# Fitting a minibinder to a Sphingomonas protein

The target's only phenylalanine lies on a helix, beside a strand whose backbone is open to pairing with a binder. This target is a short chain dehydrogenase-like proteobacteria domain-containing protein from Sphingomonas.

Target sequence: MRLTLEPGDDIAALVRAGAGESLVVVIPSMLDSLAMAQARASIGPLAIERSPATRVNAIVLVEGAASAHVDAAVNFLEQAQSTTGQVIEILPR

Starting minibinder, 93 residues: NNSGSFIAVLKNDDGEELELRFSFNARPHPDGSEFSYEEAEKEVKEITDDPELKKAAEEMLQALQEAGIGISPKEAIEMIKDFIAFLKRLREQ

The binder's second strand runs along target Val87 to Leu91, and its third helix covers the phenylalanine, Phe76. Every structure and binding effect here is computed, not measured. Each trial makes swaps in the best binder so far, called the reference.

## Trial 1

Binder Leu20, in the second strand, rests against target Ile90, while Glu78, in the third helix, grazes target Ser82. What do p.Leu20Pro and p.Glu78Asp do?

The variant is a poorer predicted binder, so the starting design remains the reference. It cannot be placed reliably on the target. Proline lacks a backbone NH and may distort the strand, though the other swap could contribute.

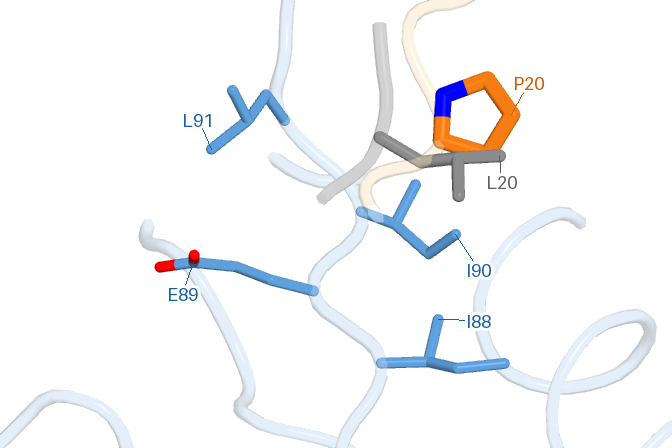
Swap p.Leu20Pro beside target Ile88 to Leu91, with the old side chain gray, the new one orange and target residues blue. Here and below, any dashes link polar atoms that lie close in one sampled model; some don't hold up in repeat predictions, and the text doesn't count them.

## Trial 2

Binder Glu19 pairs its backbone with target Leu91 and leans on it; loop residue Ile71 has no lasting target contact. How do p.Glu19Ser and p.Ile71Val fare?

They come out ahead in the prediction and join the reference. Ser19 keeps the same contacts, Val71 stays off the target, and binder Glu78 gains a hydrogen bond to target Ser82. Any benefit seems indirect.

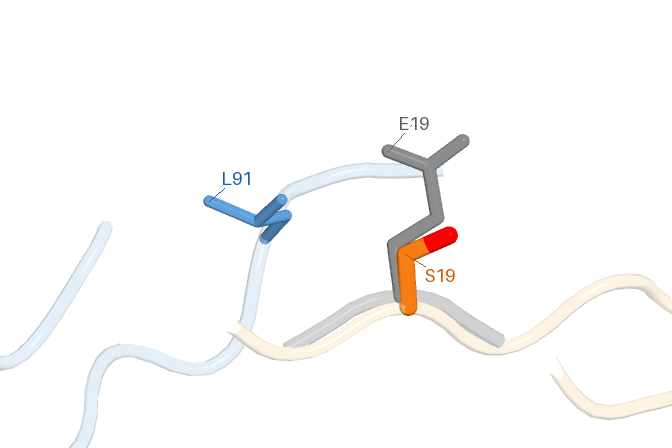
Swap p.Glu19Ser beside target Leu91.

## Trial 3

Binder Ser19 and Ser23 make backbone hydrogen bonds with target Leu91 and Val87, respectively. What follows from p.Ser19Glu with p.Ser23Thr?

This design is predicted to bind worse and is dropped. Both pairings survive and binder Leu18 reaches target Arg93, but binder Leu20 leaves target Ile90. The larger side chains may alter how the strand sits.

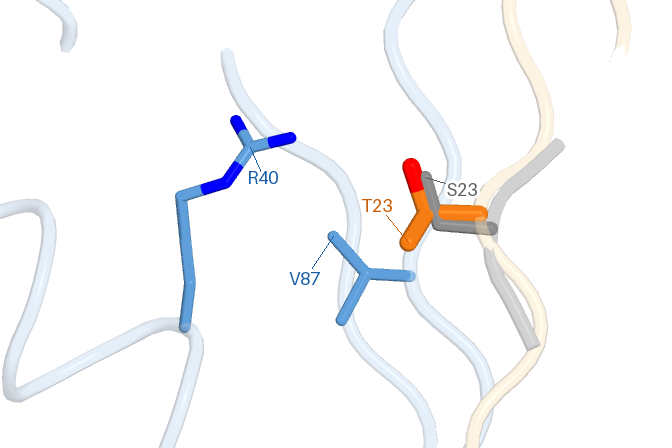
Swap p.Ser23Thr with target Arg40 and Val87.

## Trial 4

Binder Ala40, in the first helix, has no regular target partner; Met79, in the third, lies against target Ser82. Do p.Ala40Ile and p.Met79Asp help or hurt?

The pair falls behind in the prediction and is discarded. Asp79 contacts target Ala80 to Ser82, hydrogen bonding to Gln81 and Ser82. However, the binder shifts, and its Phe22, Glu78 and Asp82 lose links to target Gln86, Ser82 and Ala80, respectively. The new bonds probably fail to repay that disruption.

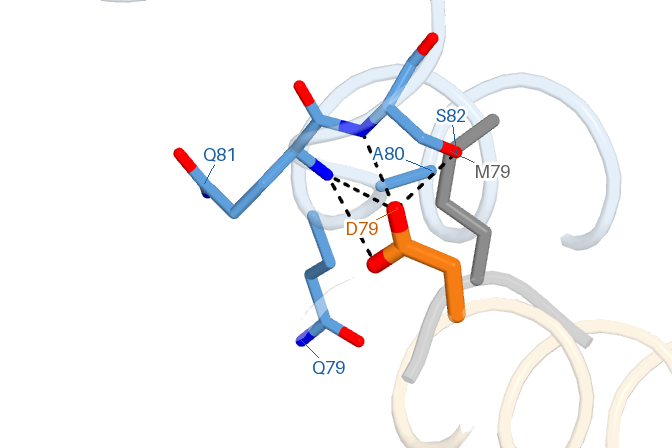
Swap p.Met79Asp near target Gln79 to Ser82, with the old binder laid onto the new pose.

## Trial 5

Binder strand residue Leu18 meets target His69, and helix residue Asp82 sits against target Phe76 and Ala80. Where do p.Leu18Ile and p.Asp82His lead?

They give a better predicted binder, the new reference. Ile18 only brushes His69, while His82 keeps both partners and adds target Gln79. Binder Glu75 and Glu78 gain contacts along target Ala80 to Ser82. A ring may suit Phe76 more than a carboxylate does, but neither swap is tested alone.

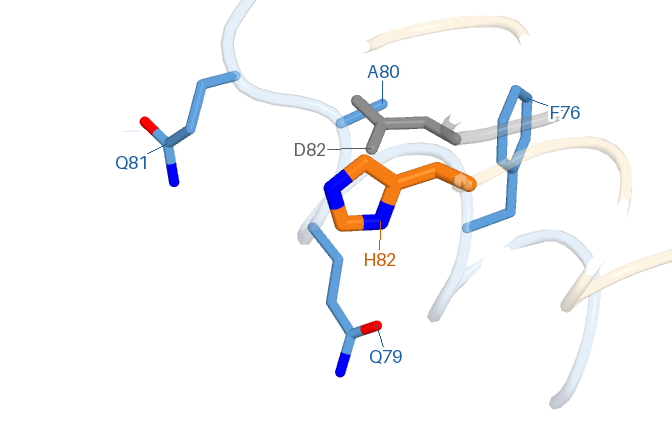
Swap p.Asp82His with target Phe76, Gln79, Ala80 and Gln81.

## Trial 6

Binder Arg21, though near the like-charged target Arg40, makes a salt bridge and backbone pairing with target Glu89 and touches Leu91. Its neighbor Phe22 contacts target Phe76 and Ile88. What happens with p.Arg21Leu and p.Phe22Gln?

Predicted binding is far worse, and the reference stands. Leu21 retains only the backbone pairing. Gln22 keeps Ile88 and hydrogen bonds to target Gln86 but leaves Phe76, while binder Glu78 loses contacts along target Ala80 to Ser82. Removing both a charge pair and aromatic packing is the likely cost.

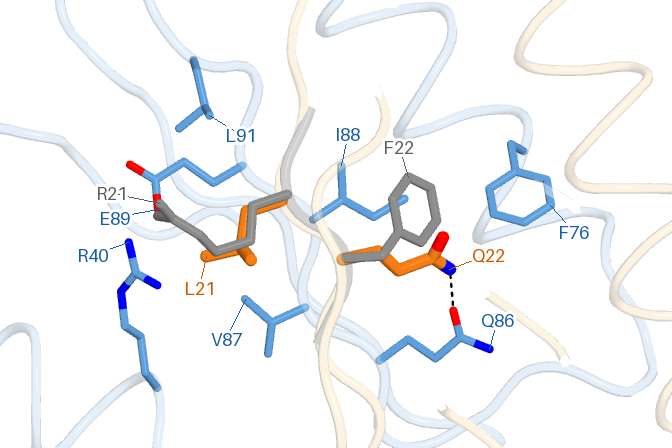
Swaps p.Arg21Leu and p.Phe22Gln amid target Arg40, Phe76, Gln86, Ile88, Glu89 and Leu91.

## Trial 7

Binder Leu20 contacts target Ile90, and the terminal Gln93 lies on target Ala68 and His69. How does a design with p.Leu20Val and p.Gln93Leu compare?

It is predicted to bind better and becomes the reference. Val20 skims target Ile88 to Ile90, Leu93 keeps both partners, and binder Asn25 picks up target Gly85 and Gln86. Valine's preference for strands may help, as may leucine's nonpolar surface against the target helix.

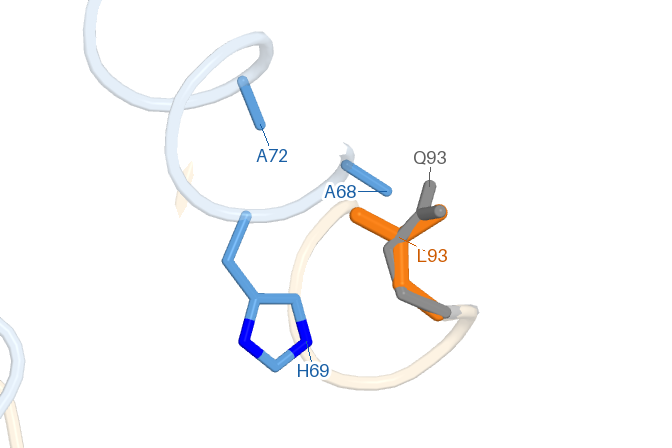
Swap p.Gln93Leu with target Ala68, His69 and Ala72.

## Trial 8

Binder Arg21 bridges to target Glu89 and touches Leu91, while Phe83, in the third helix, meets target Phe76. What comes of p.Arg21Thr and p.Phe83Trp?

The variant comes out far behind in the prediction and is set aside. Thr21 holds only the backbone bond to Glu89, Trp83 still meets Phe76, and binder Asn25 slips off target Gly85. The missing arginine contacts are a plausible cause, although tryptophan's bulk may matter too.

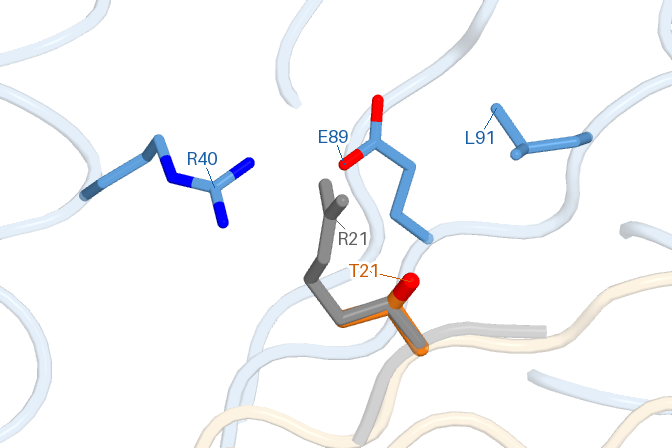
Swap p.Arg21Thr with target Arg40, Glu89 and Leu91.

## Trial 9

Binder Ser23 hydrogen bonds to target Arg40 and both pairs with and rests on Val87. Further along the strand, binder Asn25 touches target Gly44 and hydrogen bonds to Gly85 and Gln86. What do p.Ser23Thr and p.Asn25Asp bring?

The result is a poorer predicted binder, and neither swap stays. Thr23 keeps Val87 but loses Arg40, and Asp25 only grazes its former partners, although binder Phe24 gains target Gln86. Threonine's branch may fit awkwardly, and aspartate's side chain cannot donate a hydrogen bond as asparagine's can.

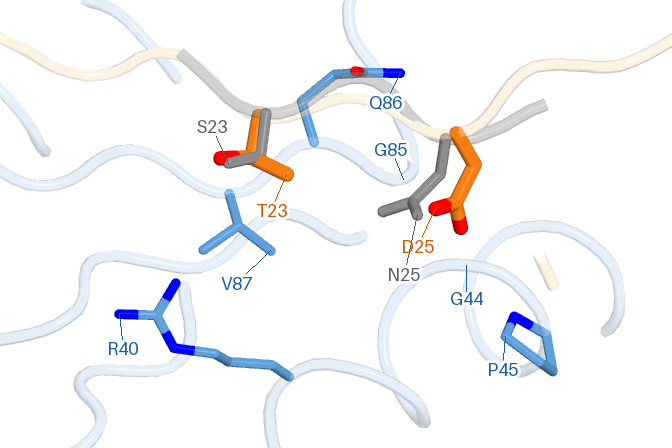
Swaps p.Asn25Asp and p.Ser23Thr near target Arg40, Gly44 and Gly85 to Val87.

## Trial 10

In a binder loop, Pro28 contacts target Ile48, Ser51 and Thr84, and His29 hydrogen bonds to that serine. What is the effect of p.Pro28Val with p.His29Tyr?

The prediction puts this design ahead, making it the reference. Val28 lies against target Gly44, Ile48, Thr84 and Gly85, while Tyr29 touches Thr84 and hydrogen bonds to the backbone of target Ser82 and Thr84. The reseated loop apparently outweighs binder Asn25's lost hold on both glycines.

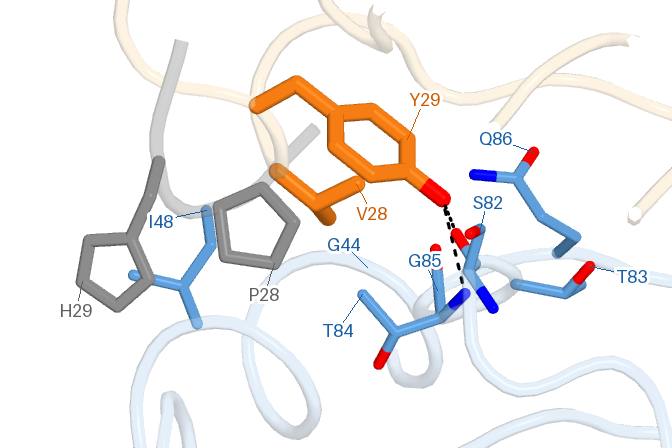
Swaps p.Pro28Val and p.His29Tyr with target Gly44, Ile48 and Ser82 to Gln86.

## Trial 11

Binder strand residue Phe24 brushes target Gln86, and helix residue Glu75 leans on target Ser82. Which way do p.Phe24Ile and p.Glu75Thr move the design?

It becomes a better predicted binder, and both swaps are kept. Ile24 and Thr75 touch those same partners only lightly. Binder Phe22 loses target Phe76, and binder Glu78 loses target Ala80 and Gln81. The contacts do not explain the gain.

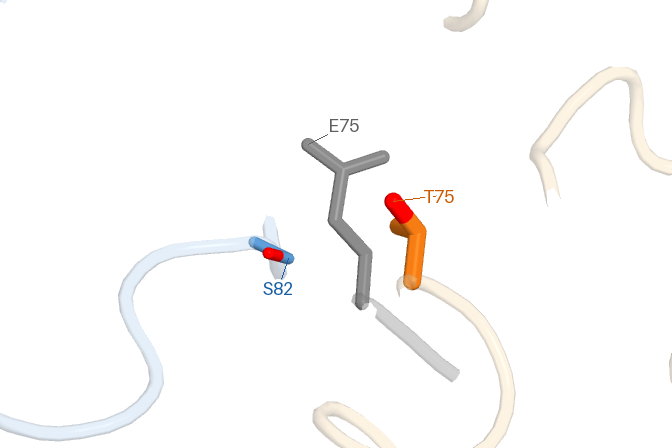
Swap p.Glu75Thr beside target Ser82.

## Trial 12

Binder Val20 skims target Glu89 and Ile90, and the backbone of binder Asn25 hydrogen bonds to target Gln86. How do p.Val20Leu and p.Asn25Asp perform?

They come out behind in the prediction, leaving the reference unchanged. Leu20 makes only glancing contacts, and Asp25 keeps the backbone bond. Binder Phe22 regains target Phe76, but binder Ser23 stops resting on target Val87. Both new residues favor strands less, which might contribute.

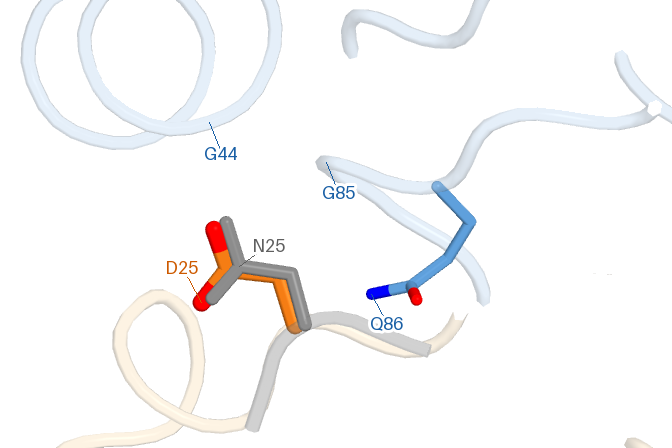
Swap p.Asn25Asp with target Gly44, Gly85 and Gln86.

## Trial 13

Binder Val20 lightly touches the target strand, while Ser23 engages target Arg40 and Val87. What if p.Val20Leu accompanies p.Ser23Thr?

This combination is predicted to bind worse and is rejected. Leu20 merely grazes target Ile88 to Leu91, and Thr23 retains only its backbone bond to Val87, although binder Phe22 recovers target Phe76. Threonine here has now trailed alongside three different swaps, suggesting a poor fit without proving it.

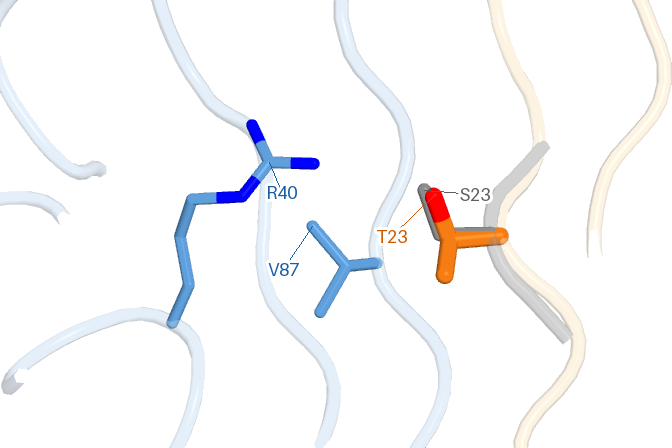
Swap p.Ser23Thr beside target Arg40 and Val87.

## Trial 14

Binder Phe83 meets target Phe76, and Leu93 covers target Ala68 and His69. What results from p.Phe83His and p.Leu93Tyr?

The design is a far poorer predicted binder, so the reference holds. His83 still meets Phe76, and Tyr93 lies on target His69 and Ala72. Some contacts appear elsewhere, but binder Phe22 loses target Gln86, and binder Glu78 and Met79 lose target Ser82. More polar side chains may suit these packing sites less well.

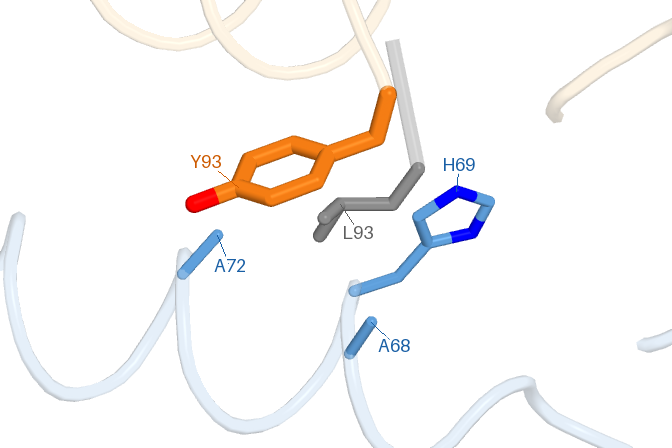
Swap p.Leu93Tyr with target Ala68, His69 and Ala72.

## Trial 15

Binder Ser23 hydrogen bonds to target Arg40 and Val87, while His82 contacts target Phe76, Gln79 and Ala80. How do p.Ser23Asn and p.His82Asp turn out?

Predicted binding is about the same, and the reference is retained. Asn23 keeps only the Val87 backbone bond, and Asp82 loses Gln79. New packing of binder Ile18 on target His69 and binder Arg21 on target Glu89 may compensate. Neither the histidine nor the Arg40 bond seems essential, so losing that bond is unlikely to explain threonine's results alone.

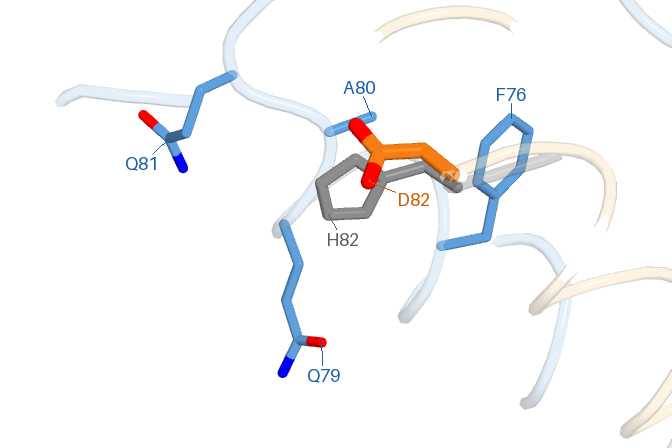
Swap p.His82Asp with target Phe76 and Gln79 to Gln81.

## Trial 16

Binder Val20 brushes target Glu89 and Ile90, and Arg21 holds its salt bridge to target Glu89 and its contact with Leu91. What do p.Val20Ser and p.Arg21Lys change?

The variant lands behind in the prediction and is dropped. Ser20 keeps the faint contacts. Lys21 pairs with and touches Glu89 but lacks the salt bridge and the Leu91 contact. Positive charge alone may not replace arginine's reach and flat tip, though serine could also weaken the strand.

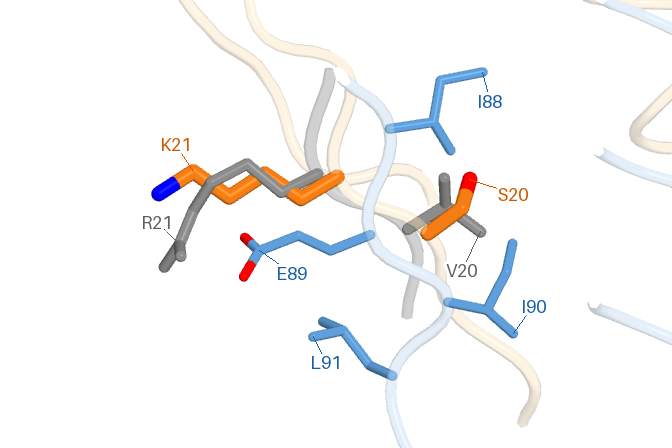
Swaps p.Arg21Lys and p.Val20Ser along target Ile88 to Leu91.

## Trial 17

Binder Arg21 engages target Glu89 and Leu91, and Leu90, in the third helix, rests on target His69. Where do p.Arg21Ala and p.Leu90Gln leave the design?

It is predicted to bind far worse, and neither swap is kept. Ala21 retains just the backbone pairing. Gln90 adds hydrogen bonds to His69, but binder Ser23 loses packing on target Val87, and binder His82 leaves target Gln79 and Ala80. Losing arginine is again the likeliest cause, though it is never changed alone.

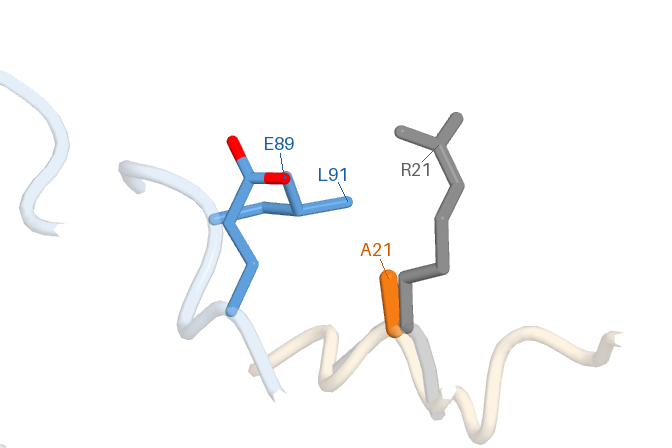
Swap p.Arg21Ala with target Glu89 and Leu91.

## What the predictions favor

The best design overall comes from trial 11: NNSGSFIAVLKNDDGEEISVRFSINARVYPDGSEFSYEEAEKEVKEITDDPELKKAAEEMLQALQEAGIGVSPKTAIEMIKHFIAFLKRLREL

It carries p.Leu18Ile, p.Glu19Ser, p.Leu20Val, p.Phe24Ile, p.Pro28Val, p.His29Tyr, p.Ile71Val, p.Glu75Thr, p.Asp82His and p.Gln93Leu. It is a far better predicted binder than the start, with a confidently modelled interface.

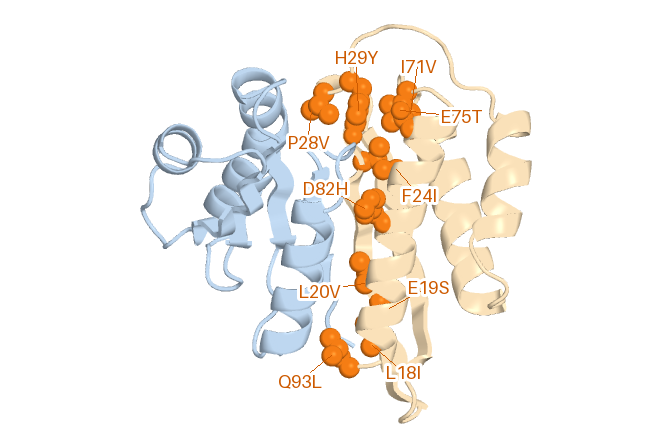
The final complex, with the target pale blue, the binder pale orange and side chains that differ from the start as orange spheres.

Because swaps come in pairs, preferences at single positions are inferences. The predictions favor a binder strand whose positions 19, 21 and 23 pair with target Leu91, Glu89 and Val87. Arginine at 21 is the clearest preference, supplying both a salt bridge and packing. Around it, they favor small serines at 19 and 23, branched valine at 20, aromatic phenylalanine at 22 and neutral asparagine at 25.

On the target helix, they favor nonpolar cover: binder Phe83 and Phe86 on target Phe76, and binder Leu90 and Leu93 on target His69. In the binder loop, they favor valine at 28 against target Ile48 and tyrosine at 29 bonding to the target backbone.

The predictions weigh against replacing binder Arg21, and against proline at 20, threonine at 23, aspartate at 25 or 79, and more polar side chains at 22, 83 or 90, even where these add hydrogen bonds.